A surface that mixes long, positively charged side chains with nonpolar patches poses two chemical problems at once. A binder has to cover the greasy parts, yet leave each charge either a partner or access to water. That was the situation on our target, a P27 family phage terminase small subunit from Bacillota.

The target sequence was: MSENGKVTYKVPSWLDNMAKTEWKRVLPLIDHDTFSEVDLKALEAYCQAYAKWKRSETILMKKGYTFETPNGYVQQRPEVSIAKDAFASMQTIAKELGFTPASRIRMDKNRGEGNGRGDETDPEMEDMIVK

The starting design, a helical minibinder of 90 residues, was: DEEEEIKRDMKKAKEEVLEEISSESEIGRELKRYLRENYEEFLREFREMQIAYSRFQRKNGLEIGESVEENARDFIGSKLELAQIELELQ

Computed backbone of the complex, before any changes:
């Protein structure tokens, strides 16, 4: 905590490199007026989910989505479910933190910053999610 | 200036990471090649991220123990981890 009244948004040390990098990429893109220290836990979870998603998708890109069991049946790789769940978590948290256009419009209405735009993808938000 | 500091620290992080990667294995040699070949793109991407992060910290009065070099090592580490996954699956 800063002695001169400044807020500390230090990246959690337990996060791995990929999650830490996403934290540093995303934190400047969030609207500070709507984001506070109590939301840091949600950002932490988002970054961890991002790292899981990215690793799982990278494995799937190389190995494919299915494999054959010893009995000859085709089954989905475990990484498919891990990636799906991680992405769903990312989307849920992104909405809570205002990463999507719809969530920002709702927050702007409460704070007077919105201009009434619909559900159209904001290019800035697209950069936060896709990269 | 800030951009020159970022470039210097990114280069330092690259050189330290290259020294840490073992050349005794094919994967280690391939990771070194990967880092060297993609370094300029990584620098461009990291610079954009680090400038935005530092600007946010100054605007919001955030005081940091994180150095630019430490951030660069994390960034490079994240790229190498993905590359390593691909290489180990070959």
């Amino acid at each position: 905590m800063s002695e001169n009244g400044k807020v500390t948004y230090k990246v959690p040390s337990w996060l791995d490199n990929m999650a830490k990098t996403e934290w540093k990429r995303v934190l400047p893109l969030i609207d500070h007026d709507t984001f506070s220290e109590v939301d840091l836990k949600a950002l932490e979870a988002y970054c961890q989910a991002y790292a899981k998603w990215k690793r799982s998708e990278t494995i799937l890109m190389k190995k494919g989505y299915t494999f054959e069991t010893p009995n000859g049946y085709v089954q989905q790789r475990p990484e498919v479910s891990i990636a799906k769940d991680a992405f769903a978590s990312m989307q849920t948290i992104a909405k809570e933190l205002g990463f999507t256009p719809a969530s920002r419009i709702r927050m702007d209405k409460n704070r007077g910053e919105g201009n009434g735009r619909g559900d159209e993808t904001d290019p800035e938000m697209e950069d936060m999610i896709v990269k | 200036d800030e951009e020159e500091e970022i470039k210097r620290d990114m280069k330092k992080a690259k050189e330290e990471v290259l020294e840490e990667i073992s050349s005794e294995s094919e994967i280690g040699r391939e990771l070194k090649r990967y880092l060297r070949e993609n370094y300029e793109e990584f620098l461009r991407e990291f610079r954009e991220m680090q400038i935005a992060y530092s600007r946010f910290q100054r605007k919001n009065g955030l005081e940091i123990g994180e150095s630019v070099e430490e951030n660069a090592r994390d960034f490079i580490g994240s790229k190498l981890e993905l590359a390593q996954i691909e290489l180990e699956l070959q």

Nothing here was measured: the structures were predicted, and each substitution's effect was inferred from how the calculation rated the interface.

At the start, the binder's second helix lay against target Lys24, Arg25 and Pro28, and the following loop reached target Tyr9 and Val11. Its third helix ran past target Thr21 and Met18 toward Arg55, Thr58 and Lys62. Each mutant was made from the running best, initially this design, and compared with it.

The first mutant put glutamate in place of Gly65, in the binder's loop, and computed binding stayed about level. Glycine had only grazed target Lys10, whereas glutamate formed a salt bridge with it. Such a pair may gain little when water already solvates both charges well. The starting design was retained.

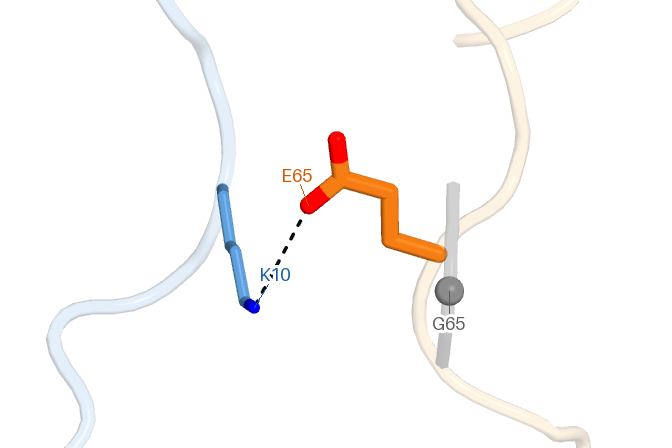
Glutamate in place of binder Gly65 is shown near target Lys10, with the old side chain gray, the new one orange and target residues blue. These views use one predicted model apiece and draw its polar contacts as dashes; the description keeps to bonds found in a majority of the models.

Next came methionine in place of Glu48, in the second helix, with asparagine in place of Glu81, in the third. This mutant ranked about the same and was set aside. Position 48 had no lasting contact in either form. Asparagine still rested on target Met18, but traded glutamate's packing and salt bridge with target Arg55 for a hydrogen bond, suggesting that a neutral polar partner was acceptable there.

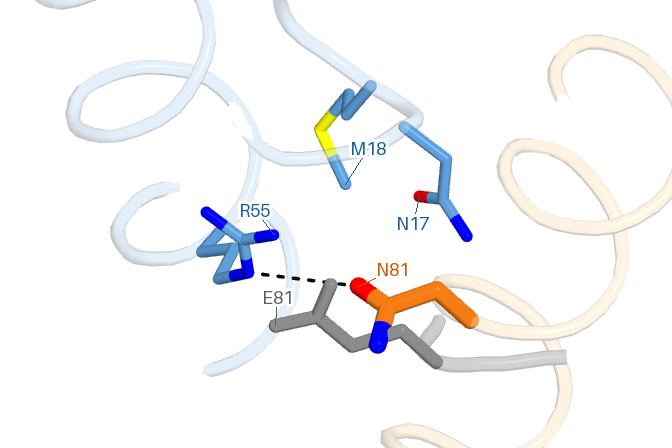
Asparagine in place of binder Glu81 is shown with target Asn17, Met18 and Arg55.

Tyrosine in place of Met49, in the second helix, was predicted to weaken binding and was dropped. Methionine had lain against target Lys24 and Arg25. Tyrosine kept both and added Thr21, but binder Glu81 lost its packing against target Arg55. Perhaps the rigid ring shifted the binder where flexible methionine had adapted.

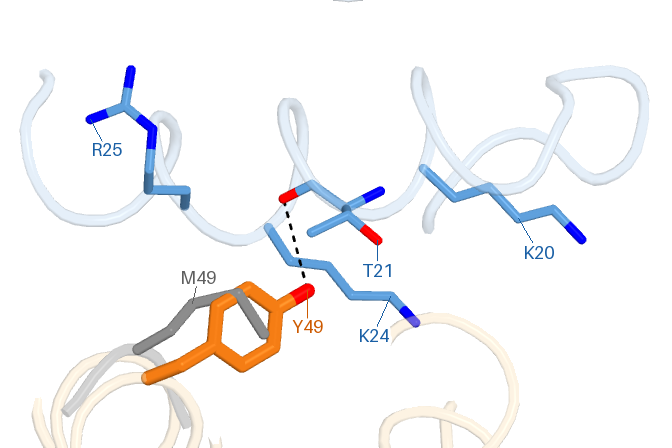
Tyrosine in place of binder Met49 is shown with target Lys20, Thr21, Lys24 and Arg25.

With aspartate in place of Glu81, computed binding went up. The shorter acid kept the salt bridge to target Arg55 while giving up packing against that arginine and Met18. Its charge was unchanged, so the gain plausibly came from a better fit, or from having less flexibility to lose. This mutant became the running best.

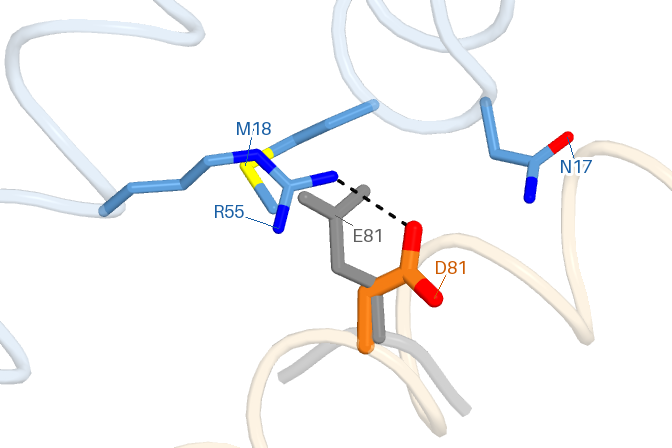
Aspartate in place of binder Glu81 is shown with target Asn17, Met18 and Arg55.

Isoleucine in place of Ser78, in the third helix, was strongly disfavored by the calculation and was discarded. Serine had nestled against target Asn17 and Met18. The mutant could not be placed reliably, so its contacts were unknown, but a bulky, branched side chain may simply have lacked room.

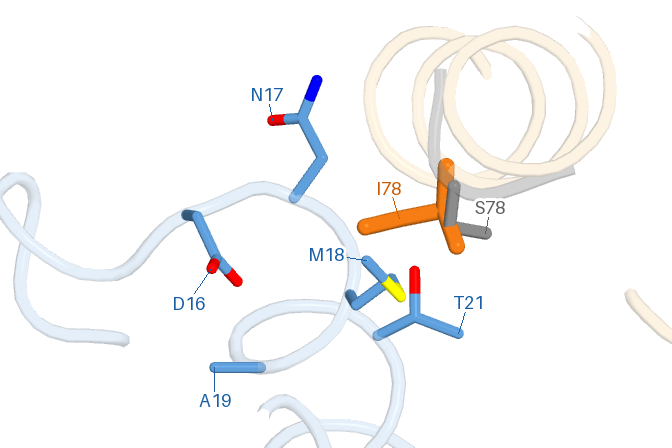
Isoleucine in place of binder Ser78 is shown with target residues including Asn17, Met18 and Thr21.

Farther along that helix, aspartate in place of Glu86 ranked lower and was not kept. Glutamate had leaned on target Thr58, while aspartate only brushed Thr58 and Lys62. The same shortening thus had opposite predicted effects at positions 81 and 86, although the lost contact was not necessarily the cause.

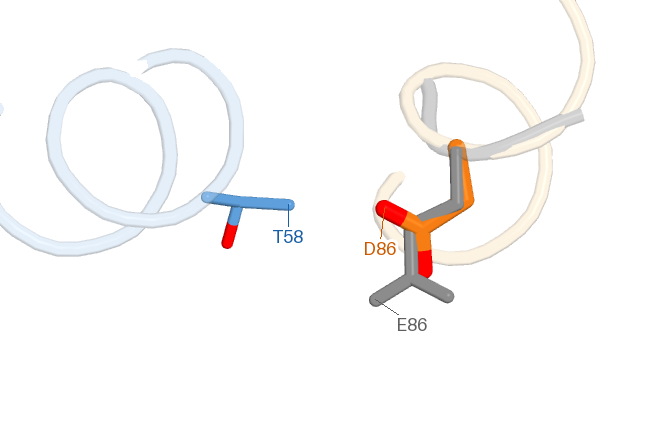
Aspartate in place of binder Glu86 is shown with target Thr58.

Alanine in place of Lys7, in the binder's first helix, together with glutamate in place of Asp81, was expected to hurt. Neither residue at position 7 engaged the target. The restored glutamate kept the salt bridge and again packed against target Arg55, while binder Asp74 lost a backbone hydrogen bond to target Thr21. Given the earlier single substitution, position 81 was the likelier cause, and aspartate stayed.

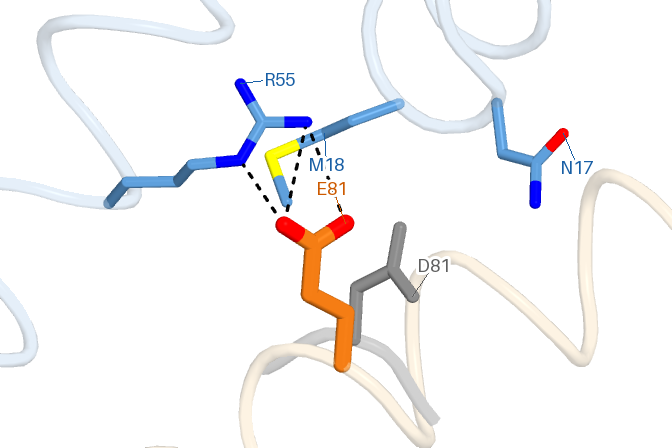
Glutamate in place of binder Asp81 is shown with target Asn17, Met18 and Arg55.

Glutamate in place of Leu82, in the third helix, sent computed binding sharply down. Leucine had contacted target Met18, Lys54 and Thr58. Glutamate kept Met18 and formed a salt bridge with Lys54, but that probably failed to repay the cost of stripping water from a charge beside methionine. Leucine was retained.

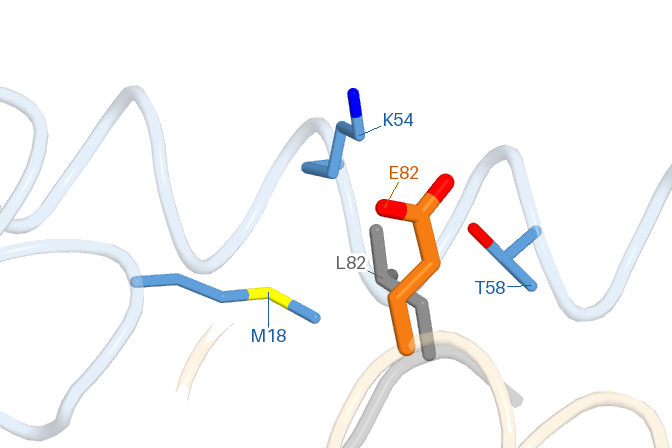
Glutamate in place of binder Leu82 is shown with target Met18, Lys54 and Thr58.

Another mutant combined glutamine in place of Met49 with asparagine in place of Ser78, and it ranked far lower. Glutamine only skimmed target Thr21 and Arg25, while asparagine added Thr21 to serine's contacts. Binder Asp74 and Phe75 both lost their hold on that threonine, and Asp81 lost its salt bridge to target Arg55. Poorer packing at 49 or crowding at 78 could have been responsible, and neither substitution was kept.

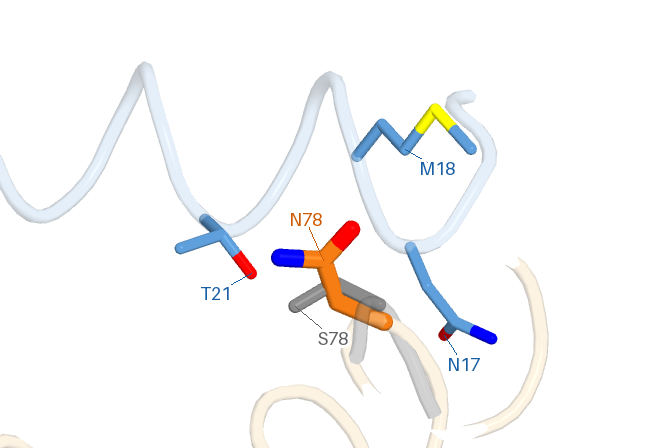
Asparagine in place of binder Ser78 is shown with target Asn17, Met18 and Thr21.

Phenylalanine in place of Tyr53, in the second helix, along with glycine in place of Leu82, was predicted to weaken binding greatly. Phenylalanine preserved contact with target Lys24 and Pro28 and added Trp23. Glycine scarcely reached target Met18 and Thr58, and binder Met49 came off target Lys24. Glycine removes packing and tends to destabilize helices, which made it a suspect, but its effect was not isolated. Both were dropped.

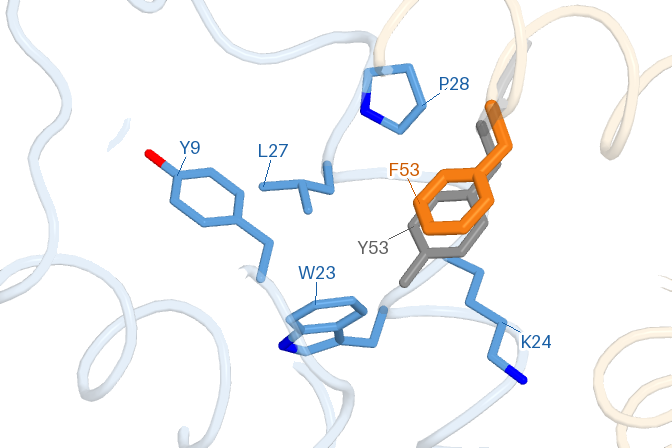
Phenylalanine in place of binder Tyr53 is shown with target Tyr9, Trp23, Lys24, Leu27 and Pro28.

Valine in place of Glu86 made little difference to the calculation, so the running best stood. Valine made only glancing contact with target Thr58 and Lys62, and binder Leu82 also lost Thr58. Aspartate at 86 had been similarly detached yet ranked lower, a difference the contacts did not explain.

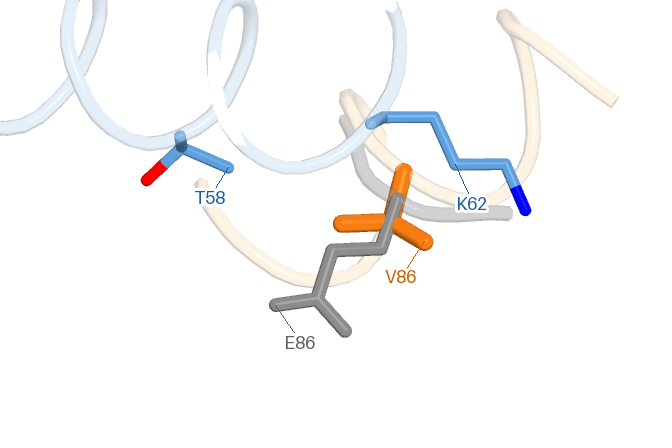
Valine in place of binder Glu86 is shown with target Thr58 and Lys62.

Phenylalanine in place of Gln57, in the second helix, along with alanine in place of Ser78, was predicted to strengthen binding. Where glutamine had found no stable partner, the ring settled against target Tyr9 and Leu27. Alanine kept serine's contacts with target Asn17 and Met18.

Elsewhere, binder Glu63 gained packing against target Thr8, binder Gly65 made a backbone-to-backbone hydrogen bond with target Tyr9, and binder Glu70 formed a salt bridge with target Lys10, though binder Leu82 lost target Thr58. The ring may have helped by covering a nonpolar patch, and alanine by favoring the helix while staying small. Their contributions could not be separated, and both joined Asp81 in the new running best.

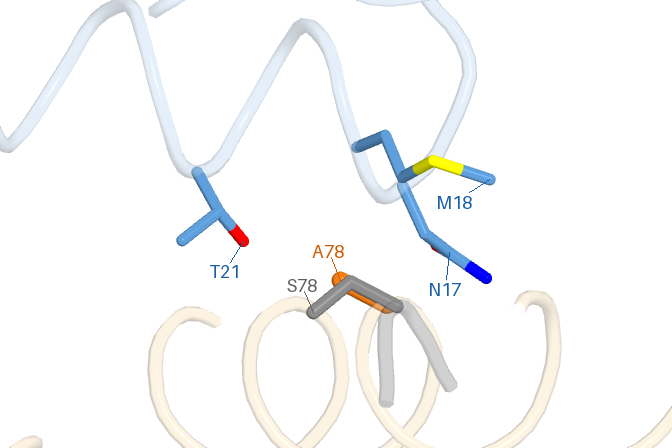
Alanine in place of binder Ser78 is shown with target Asn17, Met18 and Thr21.

Lysine in place of Glu24, in a binder loop, and arginine in place of Asn60, in the second helix, left the ranking essentially unchanged. Binder position 24 had no steady partner before or after. Arginine hydrogen-bonded to the backbone of target His32, which asparagine had hardly reached, and binder Ala52 picked up target Pro28. These additions brought no clear predicted benefit, and the pair was set aside.

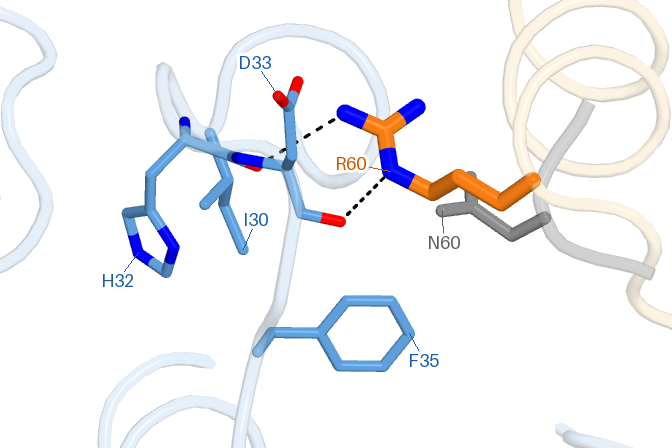
Arginine in place of binder Asn60 is shown with target Ile30, His32, Asp33 and Phe35.

Glutamate in place of Gly65 then recurred on the updated running best, and was again about neutral. This time glutamate lay against target Lys10, and binder Phe56 and Asn60 gained contacts with target Tyr9 and His32, respectively. However, glycine's backbone bond to Tyr9 disappeared, as did binder Glu63's backbone bonds to target Val7 and Tyr9 and its contact with Thr8. Gains and losses may have cancelled, and glycine stayed.

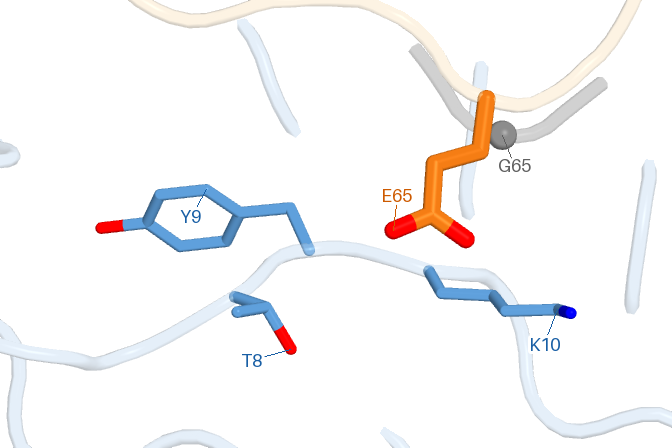
Glutamate in place of binder Gly65 is shown with target Thr8, Tyr9 and Lys10.

With alanine in place of Leu82 and leucine in place of Ile85, both in the third helix, computed binding held roughly steady. Alanine lost target Lys54 and only grazed Met18. The new leucine kept isoleucine's contacts with target Arg55 and Thr58, and binder Leu89 gained Thr58. A large side chain at 82 therefore seemed dispensable in this setting, perhaps because its neighbors compensated. Neither substitution was carried forward.

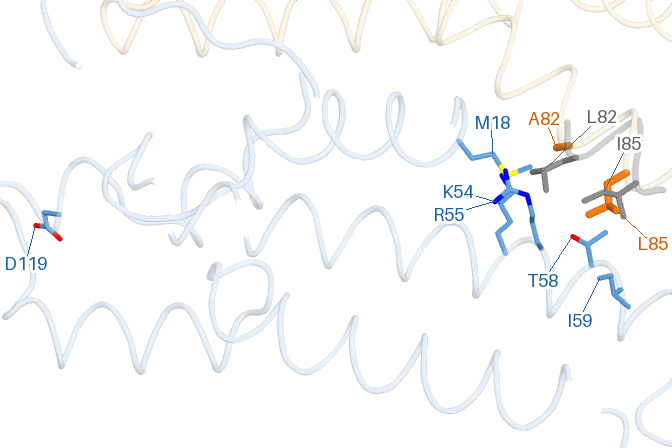
Alanine in place of binder Leu82 and leucine in place of Ile85 are shown with target residues including Met18, Lys54, Arg55 and Thr58.

Tyrosine in place of Glu69, early in the third helix, was expected neither to help nor to hurt. Neither side chain made lasting contact with the target, which probably explained the indifference. The running best stood.

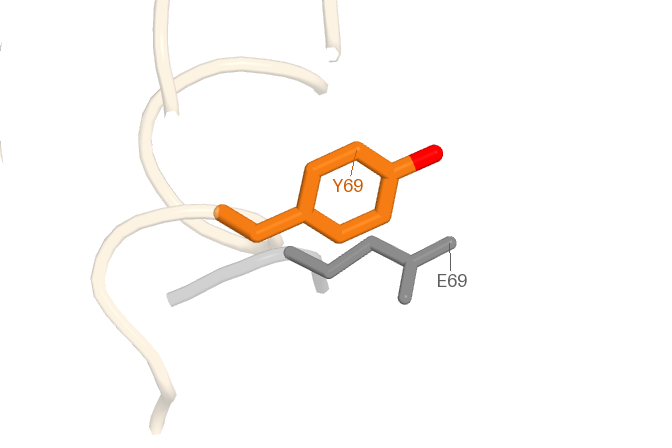
Tyrosine in place of binder Glu69 is shown, with no target residue near enough to draw.

Glutamate in place of Gly61 and isoleucine in place of Glu66, both in the binder's loop, were heavily disfavored and were discarded. Glycine had lightly touched target Lys6, while Glu66 had rested against target Lys10 and Val11 and hydrogen-bonded to the Val11 backbone. The mutant gave no trustworthy bound arrangement. Losing glycine's conformational freedom or glutamate's hydrogen bond might have mattered, but neither could be singled out.

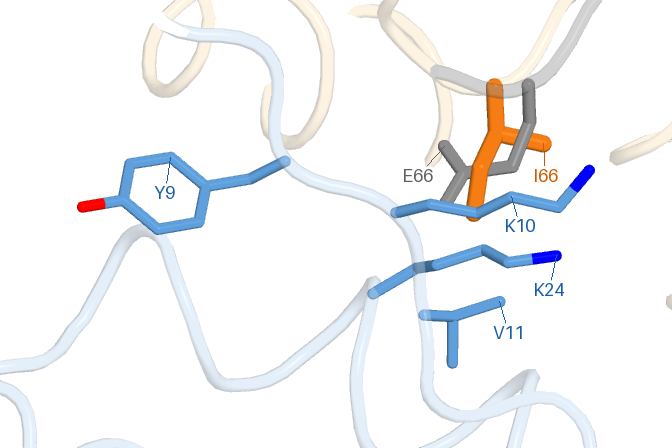
Isoleucine in place of binder Glu66 is laid onto the earlier design's pose, with target Tyr9, Lys10, Val11 and Lys24.

The overall best design thus carried phenylalanine in place of Gln57, alanine in place of Ser78 and aspartate in place of Glu81. It ranked far higher than the start, and its interface was predicted with confidence.

Its sequence was: DEEEEIKRDMKKAKEEVLEEISSESEIGRELKRYLRENYEEFLREFREMQIAYSRFFRKNGLEIGESVEENARDFIGAKLDLAQIELELQ

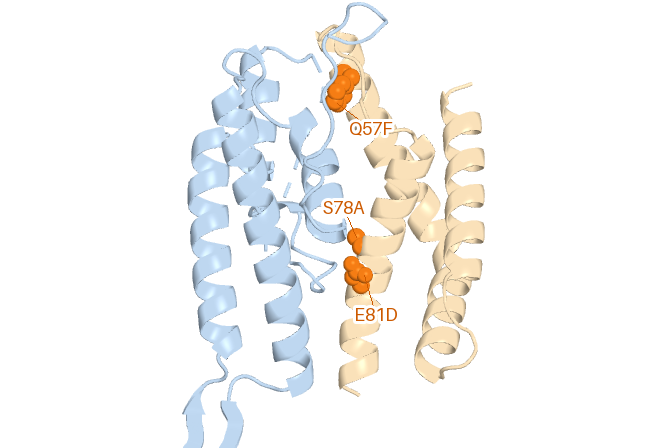
The whole final complex is shown with the target pale blue, the binder pale orange and the side chains that differ from the start as orange spheres.

So what did this target want from a binder? On the second helix, the predictions favored a nonpolar face: Met49, rather than tyrosine, against target Lys24 and Arg25, and aromatic rings at 53, 56 and 57 over the patch around target Tyr9, Leu27 and Pro28. In the favored loop, Glu63 and Gly65 paired with the target's backbone, and Gly61 and Glu66 were best not replaced together. Binder Glu70 paired with target Lys10, and Asn71 and Asp74 with target Lys24, although those three positions were never varied.

Farther along the third helix, the predictions favored a small residue at 78, the short acid aspartate at 81 facing target Arg55, and aliphatic side chains at 82 and 85, with the untested Leu89 extending that surface. They argued against bulk at 78, glutamate and possibly glycine at 82, and aspartate at 86. Even on this lysine-rich site, adding a salt bridge was not enough to raise computed binding: a side chain's size and polarity apparently also had to suit its surroundings.